# Mutating a Nanobody Against a Chemoreceptor Zinc-Binding Domain-Containing Protein

The target was a chemoreceptor zinc-binding domain-containing protein, or possibly one domain of it. Its site comprised a helical face and the surrounding loops.

Target sequence: MGLDVSHDAFNGAYSAFNRFRWFVLKSIGGSYPPHGNKELNEGYWYFGDGYSPETHKGLTEFLKHSDCDGEISPEMCKIVADELEEIMPQIEKLAETEESYGHIKGNGGYVEVTKRFIEGCRLAHERNEPLEFL

Starting nanobody (VHH, 121 residues): EVQLVESGGRLVRTGGSLRLSCAASGDTSRIKIVGWFRQAPGKEREVVAEIEVPRNKTWHADFVKGRFTISRDNAKNTVYLQMNSLKPEDTAVYYCAAMSYDSPDPDFDHWGQGTQVTVSS

In silico complex, binder last:
Amino acid sequence: MGLDVSHDAFNGAYSAFNRFRWFVLKSIGGSYPPHGNKELNEGYWYFGDGYSPETHKGLTEFLKHSDCDGEISPEMCKIVADELEEIMPQIEKLAETEESYGHIKGNGGYVEVTKRFIEGCRLAHERNEPLEFL
Amino acid sequence: EVQLVESGGRLVRTGGSLRLSCAASGDTSRIKIVGWFRQAPGKEREVVAEIEVPRNKTWHADFVKGRFTISRDNAKNTVYLQMNSLKPEDTAVYYCAAMSYDSPDPDFDHWGQGTQVTVSS
């Protein structure tokens, strides 16, 4: 019925989840390529300085994951949560100027949506359960 | 570039049904999400339903759940909105829109011109 991530981590339209990931990427100085790069590399984005797939495996999993199916292992959920918490200051800073709307605004904005996702990941890890994208 | 053309909007009675079509042309291989939106006079545009094209997964807003169904015909590059149990509050201009892999932002970057749906008492 739309994206429903287990452990109450996220619910909403697919476009809302895509916007949430874009916001997280932007908060750390990253960007999506303007055209066609998905076929040329493993990701659809460029990390900012200080971030890479080798140093931030959790952010990599979060950014590359399907927006409508699949799962994140309990072990990776801890890493995702740790890395999202690491960048929470950047998320808070960007949220001061980046306007939210739609589902994200309805759930309290980018900071609250991020905190909810972290909490869902923490719960999945604590219970030794995968985080499921439905 | 992608071009979207809606059709099928017309006057119908309360309780009636209508199917809207959104024909896509151009480089449609780059489409990630197609959405139906509506805008009534004096109101903000609102999302009605979305389809995630690669996996053919669908989402519907709560205010239309059980009444409207989004679907896609891959062979015709056409997305539909089947609208049942229509109510006067469904009266609006309906737009289809596409989010493509070509956009650096996750926004709907291609829009149709809209088709008018009017539901009479």

Numbering runs sequentially along each chain, not by an antibody scheme. All structures and binding changes were computed predictions, not laboratory measurements. In each round, a script mutated the incumbent, the best design so far.

## Round 1: Lys57Trp

Lys57, in the binder's CDR2 loop, lay against target Tyr14 and Cys68 and hydrogen-bonded to the latter's backbone. Set against the incumbent, the Lys57Trp variant was a weaker predicted binder and was discarded. No reliable pose emerged, but the bulky indole may have been too large for this position.

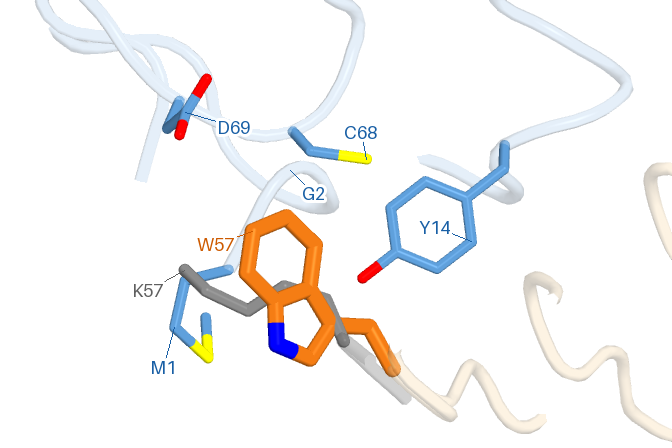
Lys57Trp is shown with the old side chain gray, the new one orange and target residues, including Tyr14, Cys68 and Asp69, blue. Throughout, dashed lines are the polar contacts of just the one model drawn; a bond that most other predictions lack is treated as absent in the text.

## Round 2: Ile33Glu and Ser103Gly

Binder Ile33, in CDR1, rested on target Tyr14 and Ser15, while Ser103, in CDR3, had no steady partner. The forecast was that Ile33Glu with Ser103Gly weakened binding, so neither was kept. The variant could not be placed confidently. Burying a carboxylate may have been costly, although glycine's flexibility could also have contributed.

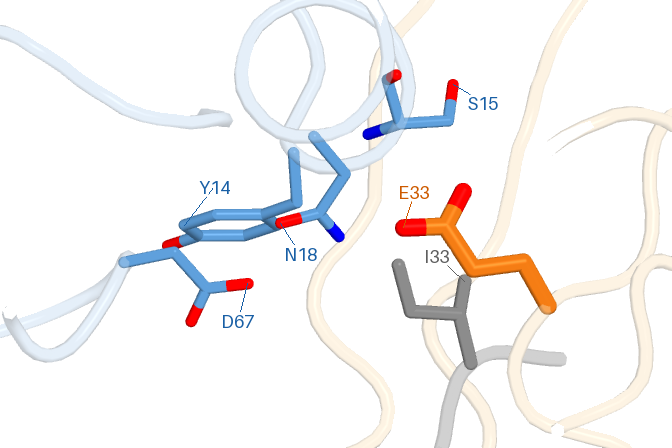
Ile33Glu is shown with target Tyr14, Ser15, Asn18 and Asp67.

## Round 3: Tyr101Phe and Ser103Val

The binder's Tyr101 leaned on target Lys38, and its Ser103 made no lasting contact. With Tyr101Phe and Ser103Val in place, the binder roughly matched the incumbent in predicted binding and did not replace it. Without a dependable pose, contacts could not explain the tie.

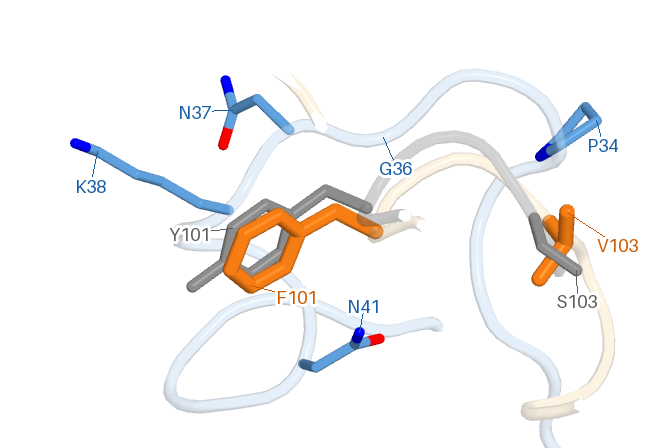
Tyr101Phe and Ser103Val appear with target Pro34, Asn37, Lys38 and Asn41.

## Round 4: Glu50Arg and Arg55Gln

In CDR2, Glu50 hydrogen-bonded to the backbone of target Tyr14 and Ser15 and to the Ser15 side chain. Binder Arg55 hydrogen-bonded to target Ser66, touched Cys68 and formed a salt bridge with Asp69.

Per the model, Glu50Arg with Arg55Gln probably lowered affinity, and the pair was dropped. The pose was uncertain. Arginine cannot accept hydrogen bonds as glutamate does, and glutamine cannot form a salt bridge, so either mutation might have been responsible.

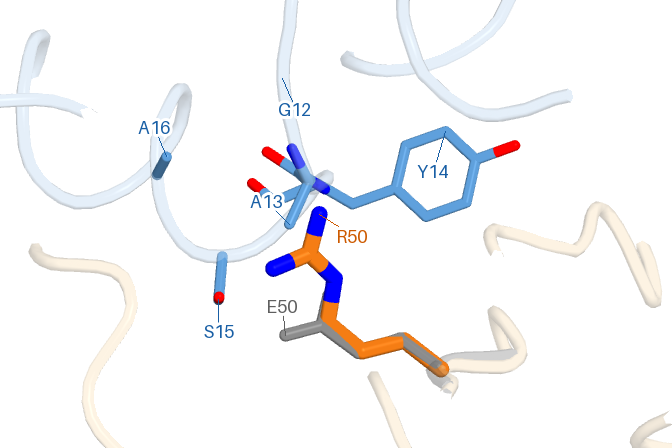
Glu50Arg is overlaid on the earlier design's pose, beside target Ala13, Tyr14 and Ser15.

## Round 5: Arg30Ser

Arg30, in CDR1, only grazed target His35 and Gly36. After Arg30Ser, the binder was expected to bind much as before, and the incumbent stayed.

Serine found no steady partner. Target Glu42 gained a salt bridge with binder Arg55 but also lay near the like-charged binder Glu52, and binder Asp105 lost its hydrogen bond to target Trp22. Position 30 was probably too peripheral to matter much.

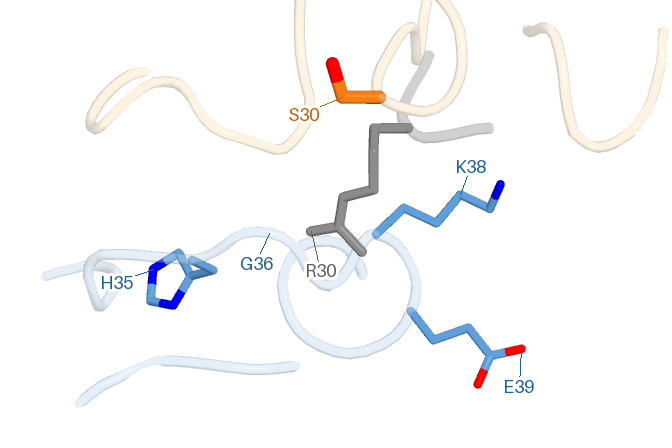
Arg30Ser is shown with target His35, Gly36, Lys38 and Glu39.

## Round 6: Glu52Arg

Glu52, in CDR2, sat against target Tyr14, with its negative charge close to that of target Asp67. In the prediction, the Glu52Arg variant seemed to bind far more strongly, and it became the incumbent.

Arg52 kept the Tyr14 contact and lay against Asp67, forming a salt bridge. Turning repulsion into attraction probably explained the large gain. It came despite lost contacts between binder Arg55 and target Cys68, and between the binder's Thr58 backbone and target Tyr14.

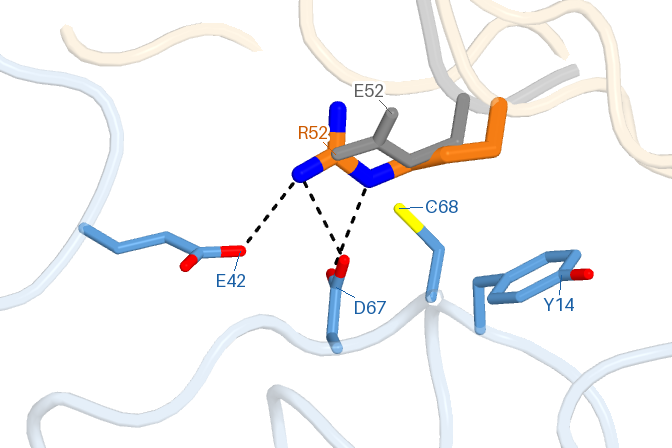
Glu52Arg appears with target Tyr14, Glu42, Asp67 and Cys68.

## Round 7: Arg52Tyr

Binder Arg52 now touched target Tyr14 and paired with Asp67. Compared with the incumbent, the Arg52Tyr variant was computed to be a weaker binder, so arginine stayed.

Tyrosine contacted target Tyr14, Asp67 and Cys68 and hydrogen-bonded to Asp67, while binder Arg55 regained its Cys68 contact. A neutral hydrogen bond was plausibly only a partial substitute for the salt bridge.

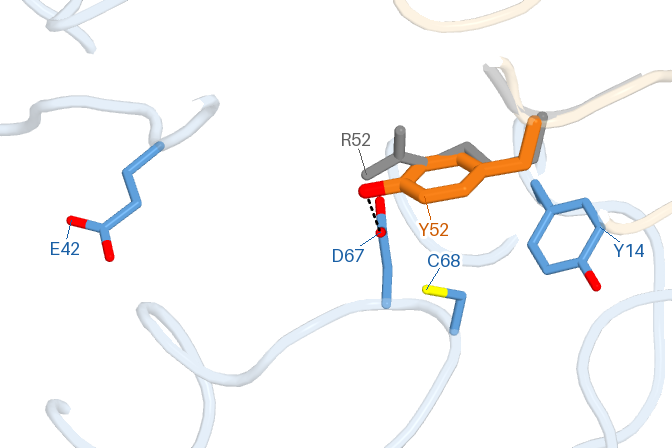
Arg52Tyr is shown with target Tyr14, Glu42, Asp67 and Cys68.

## Round 8: Met99Leu and Pro106Gly

Both CDR3 residues faced the target helix: Met99 met its Ser15, and Pro106 its Asn18, Arg19 and Trp22. The expectation was that Met99Leu with Pro106Gly strengthened binding, and both joined Arg52 in a new incumbent.

Leu99 reached target Asn18 as well as Ser15. Gly106 traded proline's packing for a backbone hydrogen bond to Asn18. The backbones of binder Pro104 and Asp105 gained hydrogen bonds to target Trp22 and Arg19, respectively, and binder Asp107 recovered one to target Tyr101. Glycine may have let the loop settle against the helix, or leucine may have fitted better; neither was tested alone.

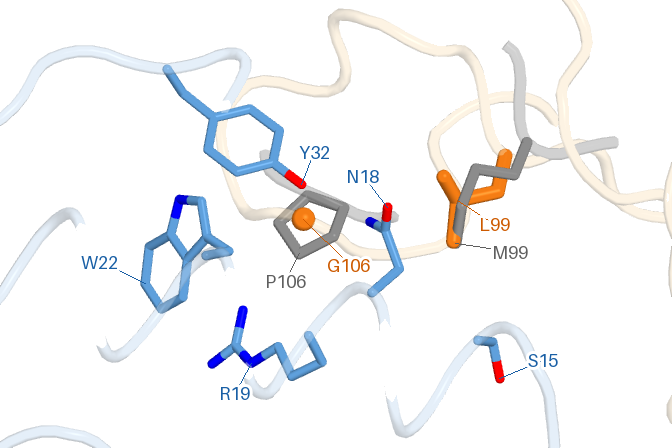
Met99Leu and Pro106Gly appear with target Ser15, Asn18, Arg19 and Trp22.

## Round 9: Glu50Leu and Arg52Met

Binder Glu50 hydrogen-bonded to target Tyr14 and Ser15, while binder Arg52 touched Tyr14 and paired with target Asp67. With Glu50Leu and Arg52Met in place, predicted binding fell far below the incumbent's, and the variant was rejected. No trustworthy pose remained. Nonpolar side chains could supply neither the hydrogen bonds nor the salt bridge, a likely cause, though each mutation's share was unknown.

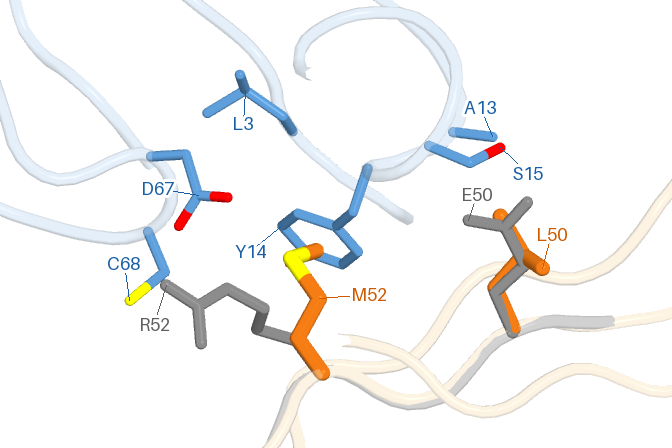
Glu50Leu and Arg52Met are overlaid on the earlier design's pose, beside target Tyr14, Ser15 and Asp67.

## Round 10: Trp59Leu

Trp59, in CDR2, covered target Gly2 and Ala13. According to the model, Trp59Leu probably lowered affinity, so tryptophan stayed.

Leucine kept both contacts and added target Tyr14. Binder Thr58 and Tyr101 gained hydrogen bonds to target Tyr14 and Glu42, respectively, while binder Glu50 lost its packing against target Ser15. These contacts did not readily explain the decline; perhaps the broad indole covered the surface better.

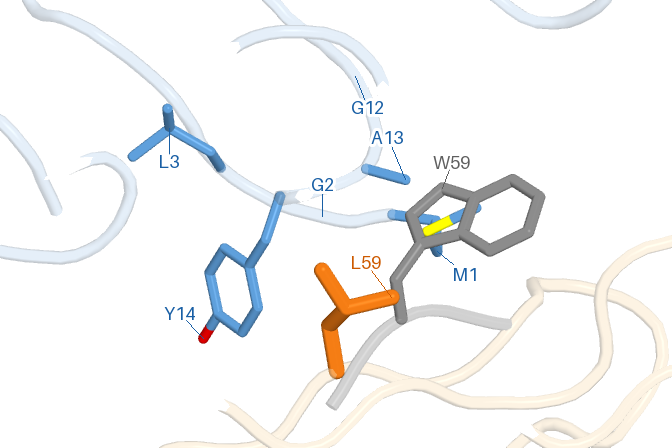
Trp59Leu is shown with target Met1, Gly2, Ala13 and Tyr14.

## Round 11: Arg30Lys

In this incumbent, binder Arg30 merely brushed target Tyr44. After Arg30Lys, modelled binding was about as before, and the mutation was not adopted. Lysine made no consistent contact, although binder Arg55 touched target Cys68 again. As with serine, the tie suggested that position 30 contributed little.

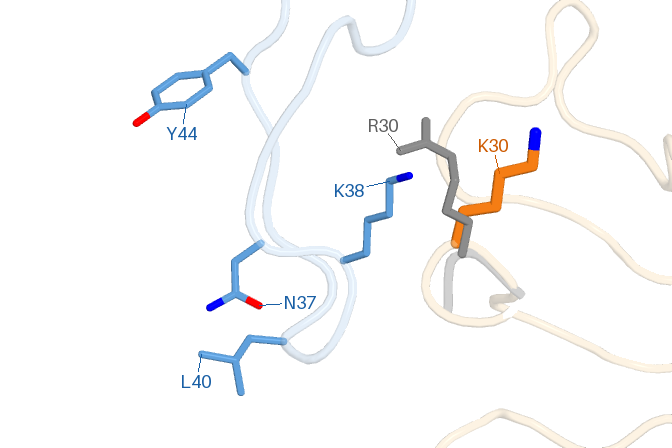
Arg30Lys appears with target Asn37, Lys38, Leu40 and Tyr44.

## Round 12: Lys57Phe

Binder Lys57 still lay along target Tyr14 and Cys68, hydrogen-bonding to the Cys68 backbone. The Lys57Phe variant seemed, by computation, to bind about as strongly as the incumbent, which was retained.

Phenylalanine preserved the packing without the hydrogen bond, suggesting that the bond was dispensable. Tryptophan's earlier decline may therefore have reflected size, although it arose in a different background.

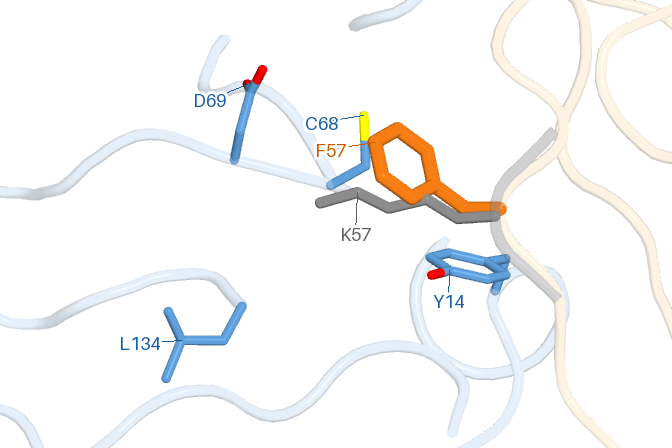
Lys57Phe is shown with target Tyr14, Cys68, Asp69 and Leu134.

## Round 13: Arg52Glu and Asp105Ser

Binder Arg52 engaged target Tyr14 and Asp67. Binder Asp105 touched target Trp22 and hydrogen-bonded through its backbone to Arg19. Set against the incumbent, the variant carrying Arg52Glu and Asp105Ser was a weaker predicted binder and was dropped.

Ser105 kept the backbone bond but lost Trp22. Glu52 touched target Tyr14 and Cys68 and lay near the acidic Glu42 and Asp67. Binder Lys32 and Arg55 gained salt bridges to Glu42, while binder Lys57 lost its hydrogen bond. Renewed repulsion was the likely cause, given round 6, though Asp105Ser may have contributed.

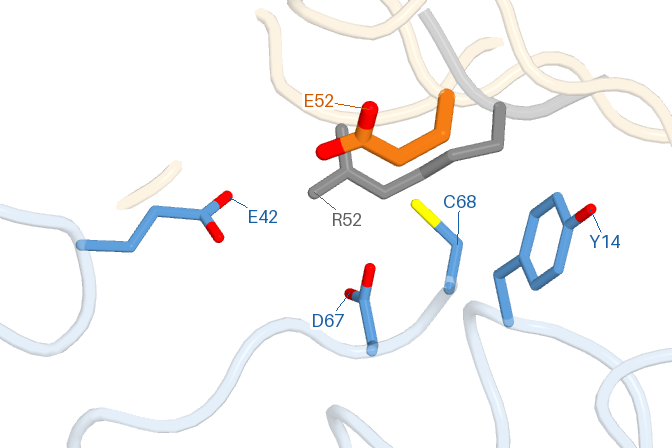
Arg52Glu appears with target Tyr14, Glu42, Asp67 and Cys68.

## Round 14: Arg30Leu and Glu50Arg

Binder Arg30 skimmed target Tyr44, whereas binder Glu50 hydrogen-bonded to target Tyr14 and Ser15. The prediction was that Arg30Leu with Glu50Arg greatly weakened binding, and the incumbent stood.

The variant had no convincing placement. Because position 30 had tolerated other mutations, suspicion fell on Glu50Arg. Backbone amides near the start of a helix generally favor a carboxylate over a positive charge.

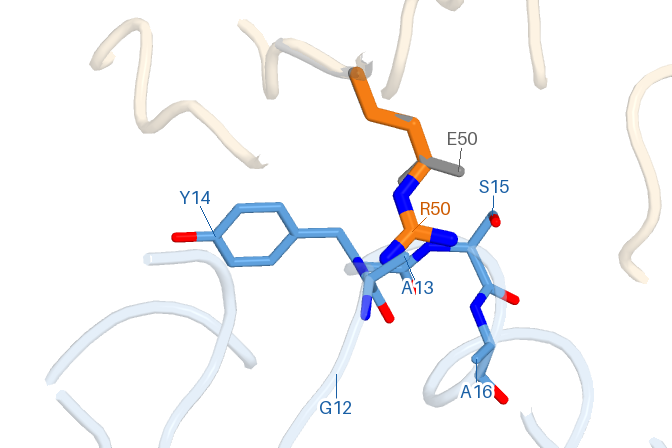
Glu50Arg is overlaid on the earlier design's pose, near target Tyr14, Ser15 and Ala16.

## Round 15: Arg52Tyr and Pro54Ala

Binder Arg52 rested on target Tyr14 and paired with Asp67, while Pro54, also in CDR2, had no steady partner. With Arg52Tyr and Pro54Ala in place, the binder approximately matched the incumbent in predicted affinity and did not displace it.

Tyrosine again contacted target Tyr14, Asp67 and Cys68, hydrogen-bonding to Asp67, and alanine made no lasting contact. Since Arg52Tyr alone had fared worse, Pro54Ala or the intervening CDR3 mutations may have compensated. The contacts did not show how.

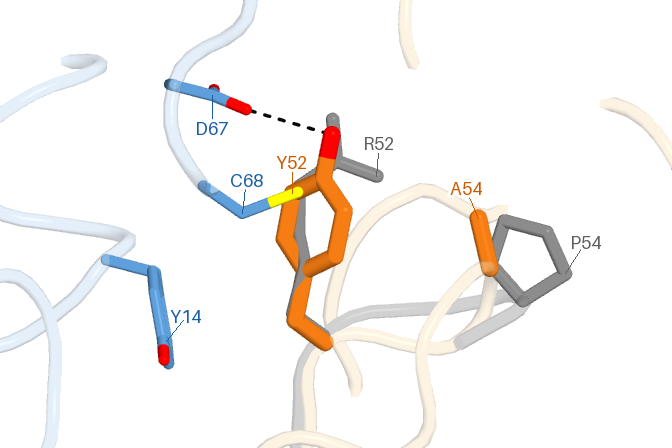
Arg52Tyr and Pro54Ala appear with target Tyr14, Asp67 and Cys68.

## The final design

The best design came from round 8 and carried Glu52Arg, Met99Leu and Pro106Gly. Its predicted binding was far better than the starting design's, and its interface was modelled with moderate confidence.

Final sequence: EVQLVESGGRLVRTGGSLRLSCAASGDTSRIKIVGWFRQAPGKEREVVAEIRVPRNKTWHADFVKGRFTISRDNAKNTVYLQMNSLKPEDTAVYYCAALSYDSPDGDFDHWGQGTQVTVSS

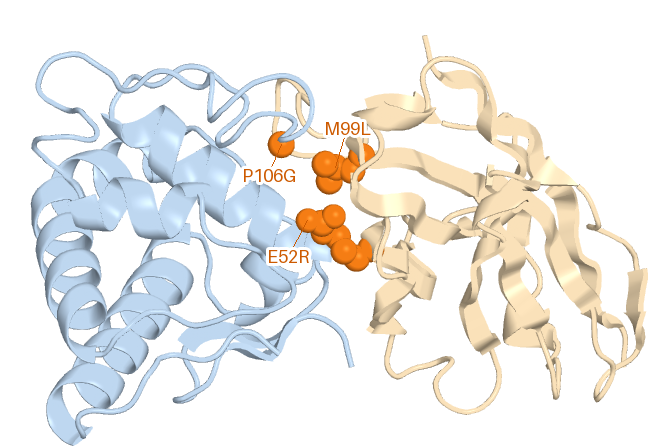
The final complex is shown with the target pale blue, the binder pale orange and side chains that differ from the start as orange spheres.

## What this target wants from a binder

The predictions most clearly favored arginine at binder position 52, opposite target Asp67, with tyrosine a context-dependent substitute. They also favored keeping Glu50 as a hydrogen-bond acceptor for target Tyr14 and Ser15: every variant lacking it declined, though each carried a second mutation.

Around this polar core, they preferred tryptophan to leucine at position 59, over target Gly2 and Ala13, and accepted lysine or phenylalanine at 57. Along the target helix, they favored binder Leu99 and Gly106 together, combining nonpolar packing with backbone hydrogen bonds. Position 30 appeared to matter little.

The predictions argued against an acid at 52, tryptophan at 57 and, on the evidence of paired mutations only, a basic or nonpolar residue at 50 or an acid in place of Ile33.